# Redesigning a nanobody against Rot

Our target was the HTH-type transcriptional regulator Rot from Staphylococcus aureus.

Target sequence: MHKLAHTSFGIVGMFVNTCIVAKYVIINWEMFSMKKVNNDTVFGILQLETLLGDINSIFSEIESEYKMSREEILILLTLWQKGSMTLKEMDRFVEVKPYKRTRTYNNLVELEWIYKERPVDDERTVIIHFNEKLQQEKVELLNFISDAIASRATAMQNSLNAIIAV

Starting nanobody, numbered sequentially along the chain: QVQLQESGGGLVQPGGSLRLSCAASGSTLSIFEPGWYRQTPGNQRELVATITSKGRINYADSLKGRFTISRENAENTVYLQMNSLKPEDTAIYYCKYLFEDGPRTVSSYWGQGTQVTVSS

Folding the sequences together gives this model.
């Protein structure tokens, strides 16, 4: 059984996991617990930034390969998890600054990832849908993301272990 | 202007069948994805079935095997065959049509609804 829970660590959940996995060679390290508040504590705190860097590098890799912003990627993931919704409803899940909101959704339309629905009896409502013609491309993107996470799994686990030990 | 007319609702005993129809008039050439939805009091409309122009069908999971959607292109009409009806199928049934309205954009229209009641 893998102690690396990289598939169970969503971005939202990584900071709430406080479980410390005991290591087989911990006998000498139990004596280190008597020396709290030292260089290991500062190192552990600094690992927050290292973990964030690894997370950001995952998104940077996706952004480069697929020519999408982080917000666009998150919008697609949210649509796949929760289904079609209005633009107003999507604002609850993915924050997009007002000055780039139109460009963000238009780029997803231009890439053919989504289409828009306009109810004729409510012109203020726009519903966004995943374009089902891109089902194979969706599978490829999800596999790409999984691979990007996997390539960083050990580093992220080490950072998380140091953070939890603080 | 597009008008949608549902018909075929009514009262039926448990285990019975009904066939709903929804005819579109006012002429739009490209029907993208017609479908059926239903609503019980106090709840939001829920998906029953949709069918694309290529014939791909999507059903709500709980209704697979009992309900069948079909379409008649010559008459711009979509049908919902409902078999083995249960009291929990009692609802107002709405048709919804999606029409192509530009690049990557559709417009949607709702019918006024038809009541289906399943009771002894």
């Amino acid at each position: 059984m893998h102690k690396l829970a990289h598939t169970s660590f969503g971005i939202v959940g990584m900071f709430v996991n406080t479980c410390i996995v005991a290591k087989y060679v911990i006998i000498n390290w139990e004596m280190f617990s008597m020396k709290k508040v030292n260089n290991d504590t500062v190192f552990g705190i600094l690992q927050l930034e290292t973990l964030l860097g690894d997370i950001n590098s995952i998104f940077s890799e996706i952004e480069s390969e697929y020519k999408m912003s982080r917000e666009e990627i998150l919008i697609l993931l949210t649509l796949w998890q929760k289904g079609s919704m209005t633009l107003k409803e999507m604002d609850r899940f993915v924050e997009v600054k007002p000055y780039k909101r139109t460009r963000t959704y238009n780029n997803l339309v231009e890439l053919e990832w989504i289409y828009k629905e306009r109810p004729v009896d409510d012109e203020r409502t726009v519903i966004i849908h995943f374009n089902e013609k891109l089902q194979q491309e969706k599978v490829e993107l999800l596999n790409f993301i999984s691979d990007a996470i996997a390539s960083r799994a050990t580093a992220m686990q080490n950072s998380l272990n140091a953070i939890i030990a603080v | 202007q597009v008008q949608l007319q549902e018909s075929g609702g009514g009262l039926v005993q448990p285990g019975g069948s009904l066939r709903l129809s929804c005819a579109a008039s006012g002429s739009t050439l490209s029907i993208f994805e017609p479908g059926w939805y239903r609503q019980t009091p106090g709840n939001q409309r829920e998906l029953v079935a949709t069918i694309t122009s290529k014939g791909r069908i999507n059903y709500a999971d709980s209704l697979k095997g009992r309900f069948t959607i079909s379409r008649e292109n010559a008459e711009n009409t979509v049908y919902l065959q409902m078999n083995s009806l249960k009291p929990e199928d009692t609802a107002i049934y709405y048709c919804k049509y999606l029409f192509e309205d530009g690049p990557r954009t559709v417009s949607s229209y709702w019918g006024q609804g038809t009541q289906v009641t399943v009771s002894s």

Every structure and every effect of a substitution came from computational prediction, and none was measured.

## Round 1

The predicted verdict on threonine in place of Arg56 was essentially unchanged binding. This CDR2 arginine had only grazed the target's Glu132, and threonine made no lasting contact, so there was probably little to lose. The starting design remained the running best.

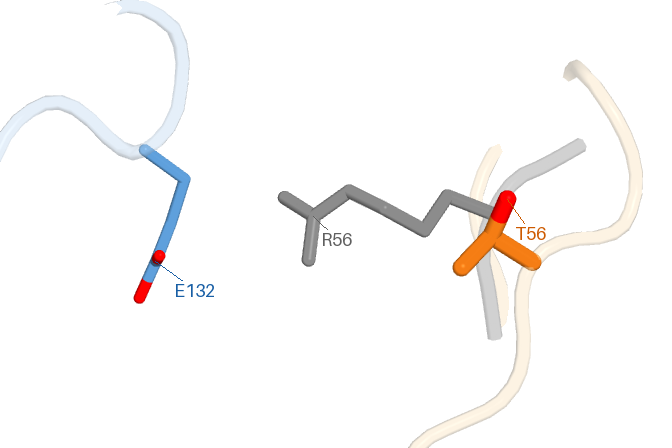
Threonine in place of Arg56 near target Glu132, with the old side chain gray, the new one orange and the target's residues blue. The close-ups each come from a single predicted structure, whose polar contacts are dashed; the description keeps to bonds found in a majority of the models.

## Round 2

Computed for tryptophan in place of Arg104, together with tyrosine in place of Thr105: tighter binding. In CDR3, Trp104 gave up arginine's contacts with the target's Glu112, Tyr115 and Lys116, including a salt bridge, and lay against the target helix at Asn106 and Val109. Tyr105 kept threonine's contact with target Arg118 and also reached Lys116 and Val126.

Elsewhere, the binder's Asp101 gained a salt bridge to target Arg118, its Leu98 met target Tyr115, and its Arg56 hydrogen-bonded to the backbone of target Glu132. The aromatic rings plausibly buried more surface, though neither could be credited alone. Both were carried forward.

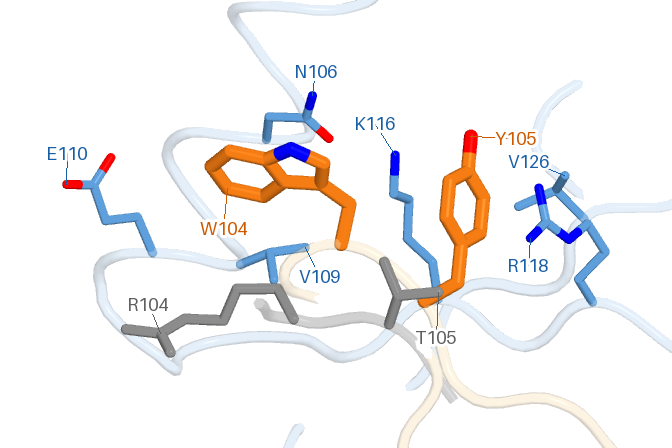
Tryptophan in place of Arg104 and tyrosine in place of Thr105, with the old binder laid onto the new pose near target Asn106, Val109, Lys116, Arg118 and Val126.

## Round 3

Within the binder, asparagine in place of Asp101 and arginine in place of Tyr105 sharply decreased predicted affinity. The variant could not be reliably placed on the target. It lacked the charge that had paired with target Arg118, and replaced a ring beside target Lys116 and Arg118 with another positive charge, so repulsion was a reasonable suspect. Neither substitution was kept.

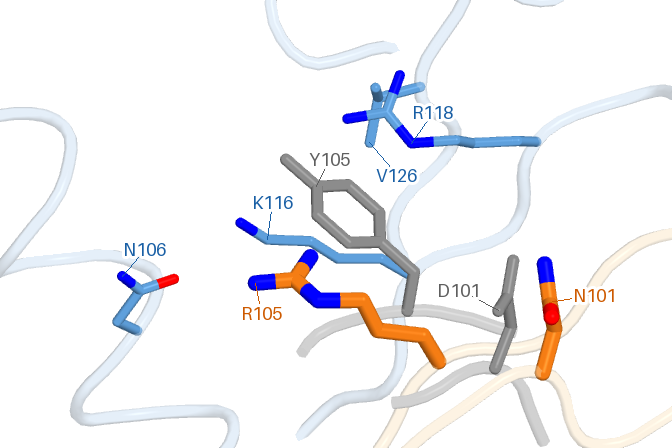
Asparagine in place of Asp101 and arginine in place of Tyr105, with target Asn106, Lys116, Arg118 and Val126.

## Round 4

With threonine in place of Asn58, the binder was predicted to hold the target about as tightly as before. Both small polar side chains merely brushed target Glu132, which suggested a peripheral role for this CDR2 position. The running best stood.

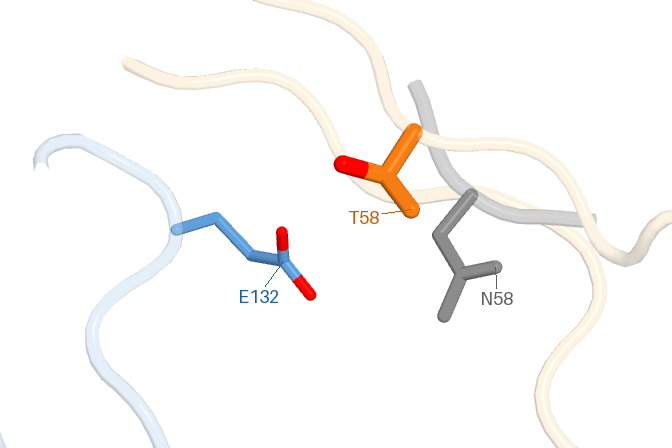
Threonine in place of Asn58 near target Glu132.

## Round 5

The variant with tryptophan in place of Ser107 and aspartate in place of Ser108 looked, in prediction, like a far worse binder than the running best. Ser107 had only skimmed target Arg118 and Val120. Ser108, however, had hydrogen-bonded to target Glu117 while pairing its backbone with those of Arg118 and Val120.

No dependable complex emerged. Aspartate may have repelled the glutamate, or tryptophan may have been too bulky. Both were dropped.

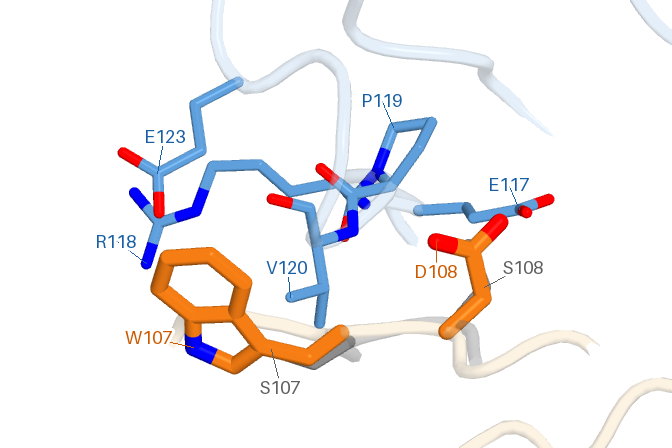
Tryptophan in place of Ser107 and aspartate in place of Ser108, with the variant laid onto the earlier pose near target Glu117, Arg118 and Val120.

## Round 6

Alanine in place of Glu33, threonine in place of Asn58 and isoleucine in place of Ser107, set against the running best, gave better predicted binding. Ile107 settled against target Val120, a hydrophobic match that serine could not offer. Ala33, in CDR1, lost glutamate's hydrogen bond to target Tyr115, and Thr58 stayed marginal to target Glu132. The salt bridge from binder Asp101 to target Arg118 also disappeared, so it seemed dispensable.

Isoleucine offered the most visible explanation, but its effect was not isolated. All three entered the running best.

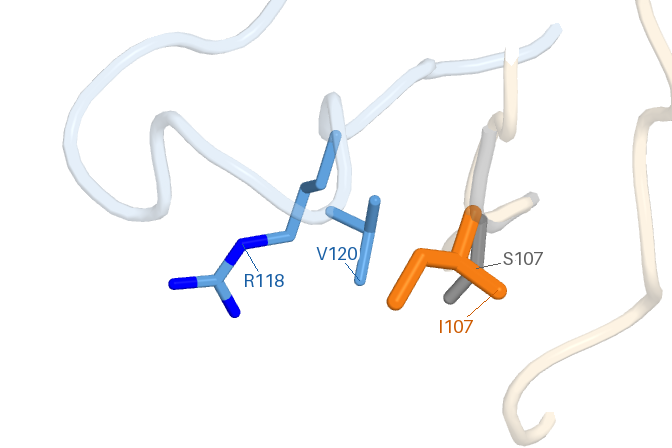
Isoleucine in place of Ser107, with target Arg118 and Val120.

## Round 7

The verdict on aspartate in place of Arg56 plus leucine in place of Tyr105 was greatly reduced predicted binding. By now Arg56 rested against target Glu132 and Lys133, while Tyr105 spanned target Lys116, Arg118 and Val126. Leucine may have been a poor substitute for that broad ring, but without a trustworthy placement, this round could not separate the two changes. The pair was discarded.

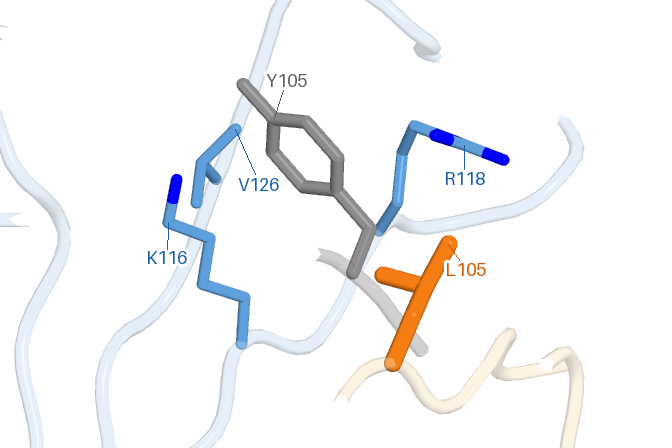
Leucine in place of Tyr105, with target Lys116, Arg118 and Val126.

## Round 8

For lysine in place of Tyr109, the computed result was weaker binding. The binder's tyrosine had leaned on target Val120, whereas lysine made only glancing contact with Val120 and Asp121. A nearby acid apparently did not compensate for the lost nonpolar contact. Tyrosine stayed.

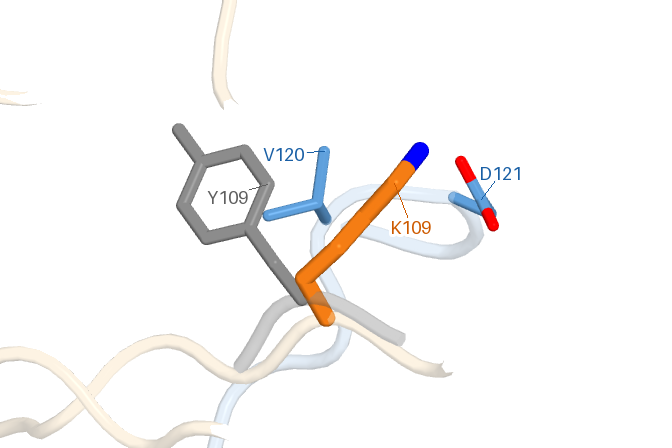
Lysine in place of Tyr109, with target Val120 and Asp121.

## Round 9

Within the binder, valine in place of Ser108 greatly decreased predicted affinity, leaving no convincing bound arrangement. Valine had no hydroxyl to offer target Glu117, and its branched side chain may have crowded the backbone pairing with target Arg118 and Val120. Serine was retained.

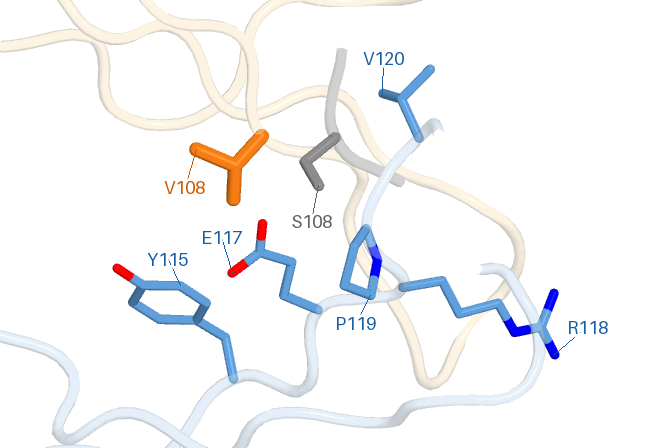
Valine in place of Ser108, with target Tyr115, Glu117, Arg118 and Val120.

## Round 10

With aspartate in place of Arg56, this time alone, the modelled binder appeared to bind more tightly. Arginine had lain against target Glu132 and Lys133, while aspartate only just reached Lys133. Contact therefore diminished, but exchanging a positive charge for a negative one near that lysine may have helped.

Asp56 joined the running best. In hindsight, this pointed to leucine at binder position 105 as the likely problem in round 7.

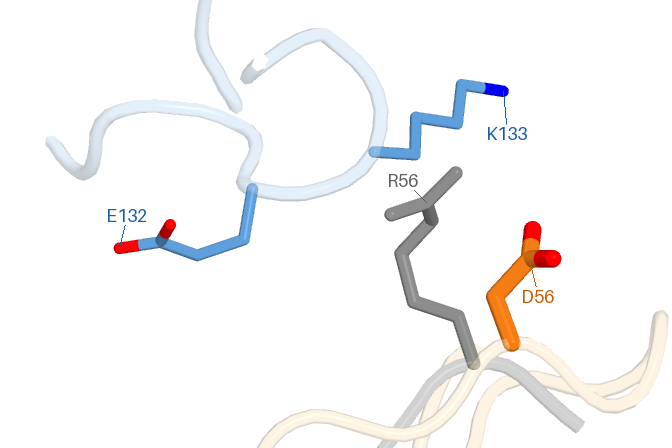
Aspartate in place of Arg56, with target Glu132 and Lys133.

## Round 11

The variant with arginine in place of Asp56, asparagine in place of Thr58 and aspartate in place of Trp104 was predicted to be a far worse binder than the running best. Its position on the target was unresolved. The first two substitutions restored residues that earlier complexes had accommodated, so suspicion fell mainly on Asp104, a small charged replacement for the ring covering target Asn106 and Val109. Undoing round 10 probably cost something too. None was kept.

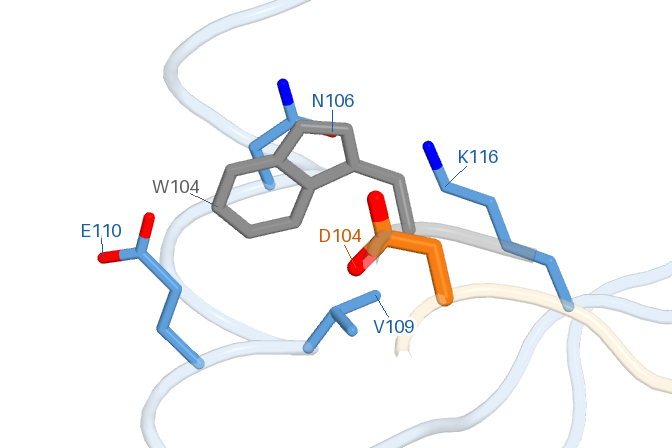
Aspartate in place of Trp104, with target Asn106, Val109, Glu110 and Lys116.

## Round 12

Alanine in place of Ser108, compared with the running best, came out worse in predicted binding. It preserved the backbone bonds to target Arg118 and Val120 and still touched Glu117, but lost the hydrogen bond to that glutamate. A new contact between binder Trp104 and target Glu110 did not make up the difference.

Serine stayed. Alanine's loss was milder than valine's, suggesting that both small size and the hydroxyl mattered.

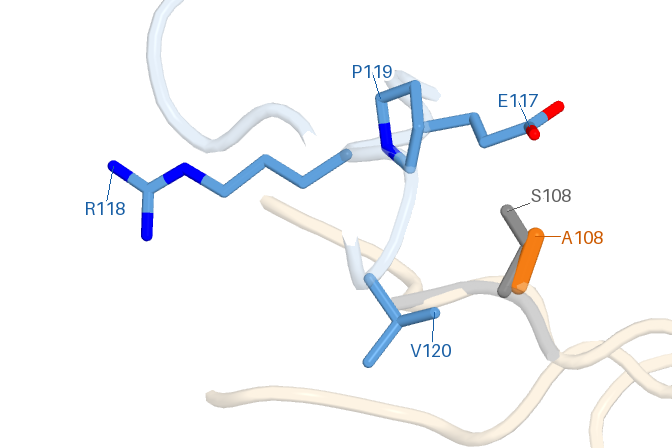
Alanine in place of Ser108, with target Glu117, Arg118, Pro119 and Val120.

## Round 13

The computed verdict on valine in place of Pro34 was improved binding. Neither residue at this CDR1 position made sustained contact with the target, so local contacts did not explain the gain. Elsewhere, binder Tyr105 acquired a hydrogen bond to target Lys116. Removing proline's backbone constraint may have adjusted how the nanobody supported CDR3. Val34 was carried forward.

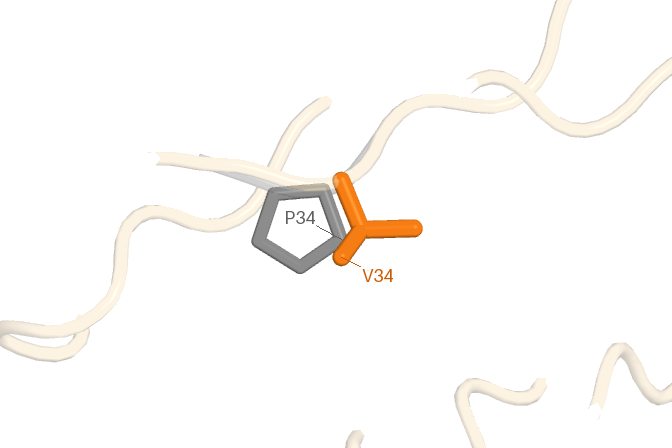
Valine in place of Pro34, with no target residue close enough to be drawn.

## Round 14

Computed for asparagine in place of Trp104: weaker binding. Asparagine still met target Asn106 but no longer covered Val109. As with aspartate in round 11, a small polar side chain seemed a poor match for this nonpolar spot on the helix. Tryptophan remained.

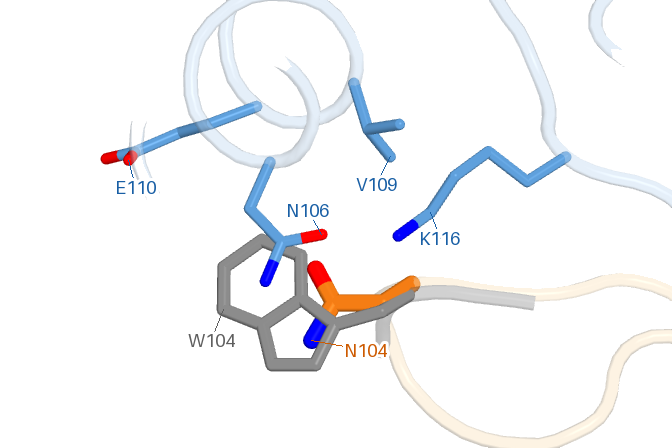
Asparagine in place of Trp104, with target Asn106, Val109, Glu110 and Lys116.

## Round 15

Within the binder, glutamine in place of Phe32 decreased predicted affinity. The CDR1 phenylalanine had rested against target Tyr115, and the flexible, polar glutamine found no stable partner. Losing contact between the aromatic residues was the likely cost, and Phe32 was kept.

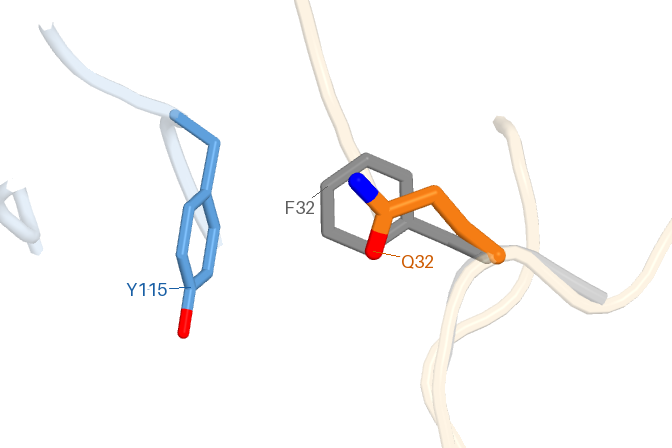
Glutamine in place of Phe32, with target Tyr115.

## Round 16

With threonine in place of Leu98, the binder was expected to hold the target less tightly. From CDR3, leucine had reached target Tyr115 and Glu117, and threonine engaged neither consistently. It was probably too short and too polar to fill that space. The running best kept leucine.

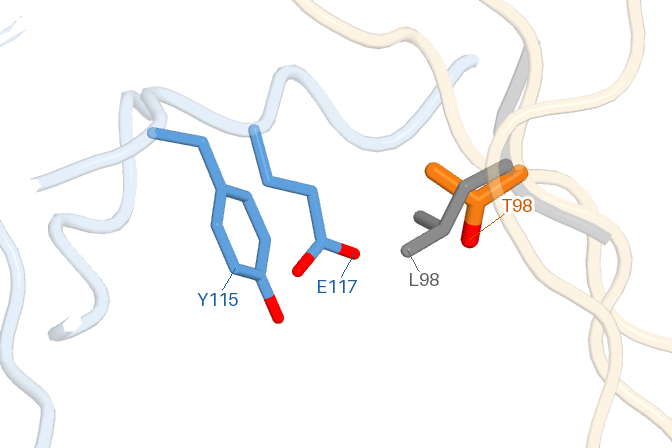
Threonine in place of Leu98, with target Tyr115 and Glu117.

## Round 17

The variant with methionine in place of both Phe32 and Tyr109 looked, as modelled, like a worse binder than the running best. Met32 still met target Tyr115 and Met109 still met target Val120, but binder Val106 lost its contact with target Glu117. Flexible chains may have supported the interface less well than rings, although neither substitution could be blamed alone. Both were dropped.

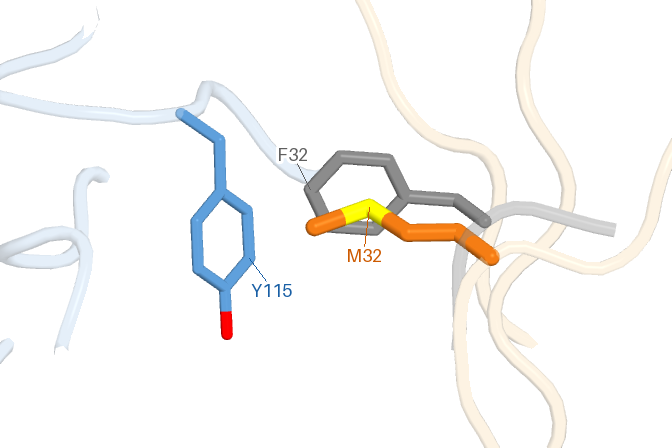
Methionine in place of Phe32, with target Tyr115.

## The final design and what Rot wants

The overall best was the design from round 13, carrying Ala33, Val34, Asp56, Thr58, Trp104, Tyr105 and Ile107. Its predicted binding was far better than the starting nanobody's, and its interface was modelled with confidence.

Final sequence: QVQLQESGGGLVQPGGSLRLSCAASGSTLSIFAVGWYRQTPGNQRELVATITSKGDITYADSLKGRFTISRENAENTVYLQMNSLKPEDTAIYYCKYLFEDGPWYVISYWGQGTQVTVSS

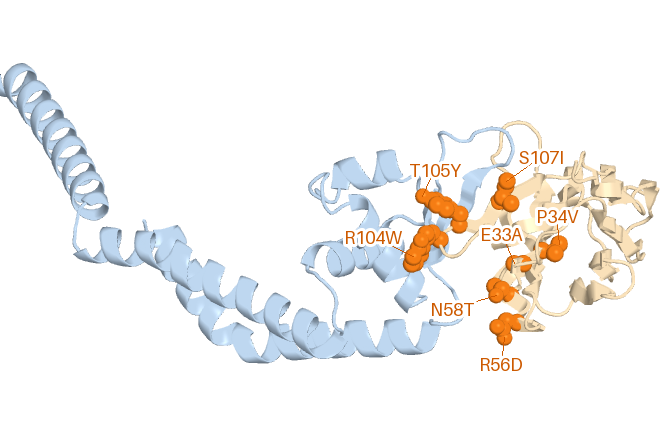
The whole final complex, with the target pale blue, the binder pale orange and the side chains that differ from the start as orange spheres.

The predictions favored a CDR3 running along the target's strand, with the backbones of binder Val106 and Ser108 bonded to the stretch from target Lys116 to Val120. Target Glu117 was met by a salt bridge from binder Lys96 and a hydrogen bond from the small Ser108.

Around that core, they favored aromatic and hydrophobic binder side chains: Trp104 on the target helix, Tyr105 across target Lys116, Arg118 and Val126, Phe32 and Leu98 at target Tyr115, and Ile107 and Tyr109 at target Val120. Farther out on the binder, they preferred aspartate to arginine at 56 and valine to proline at 34.

They argued against removing the hydroxyl or adding bulk at binder position 108, putting small polar residues at 98 or 104, and trading the rings at 32, 105 or 109 for the nonaromatic side chains tried here.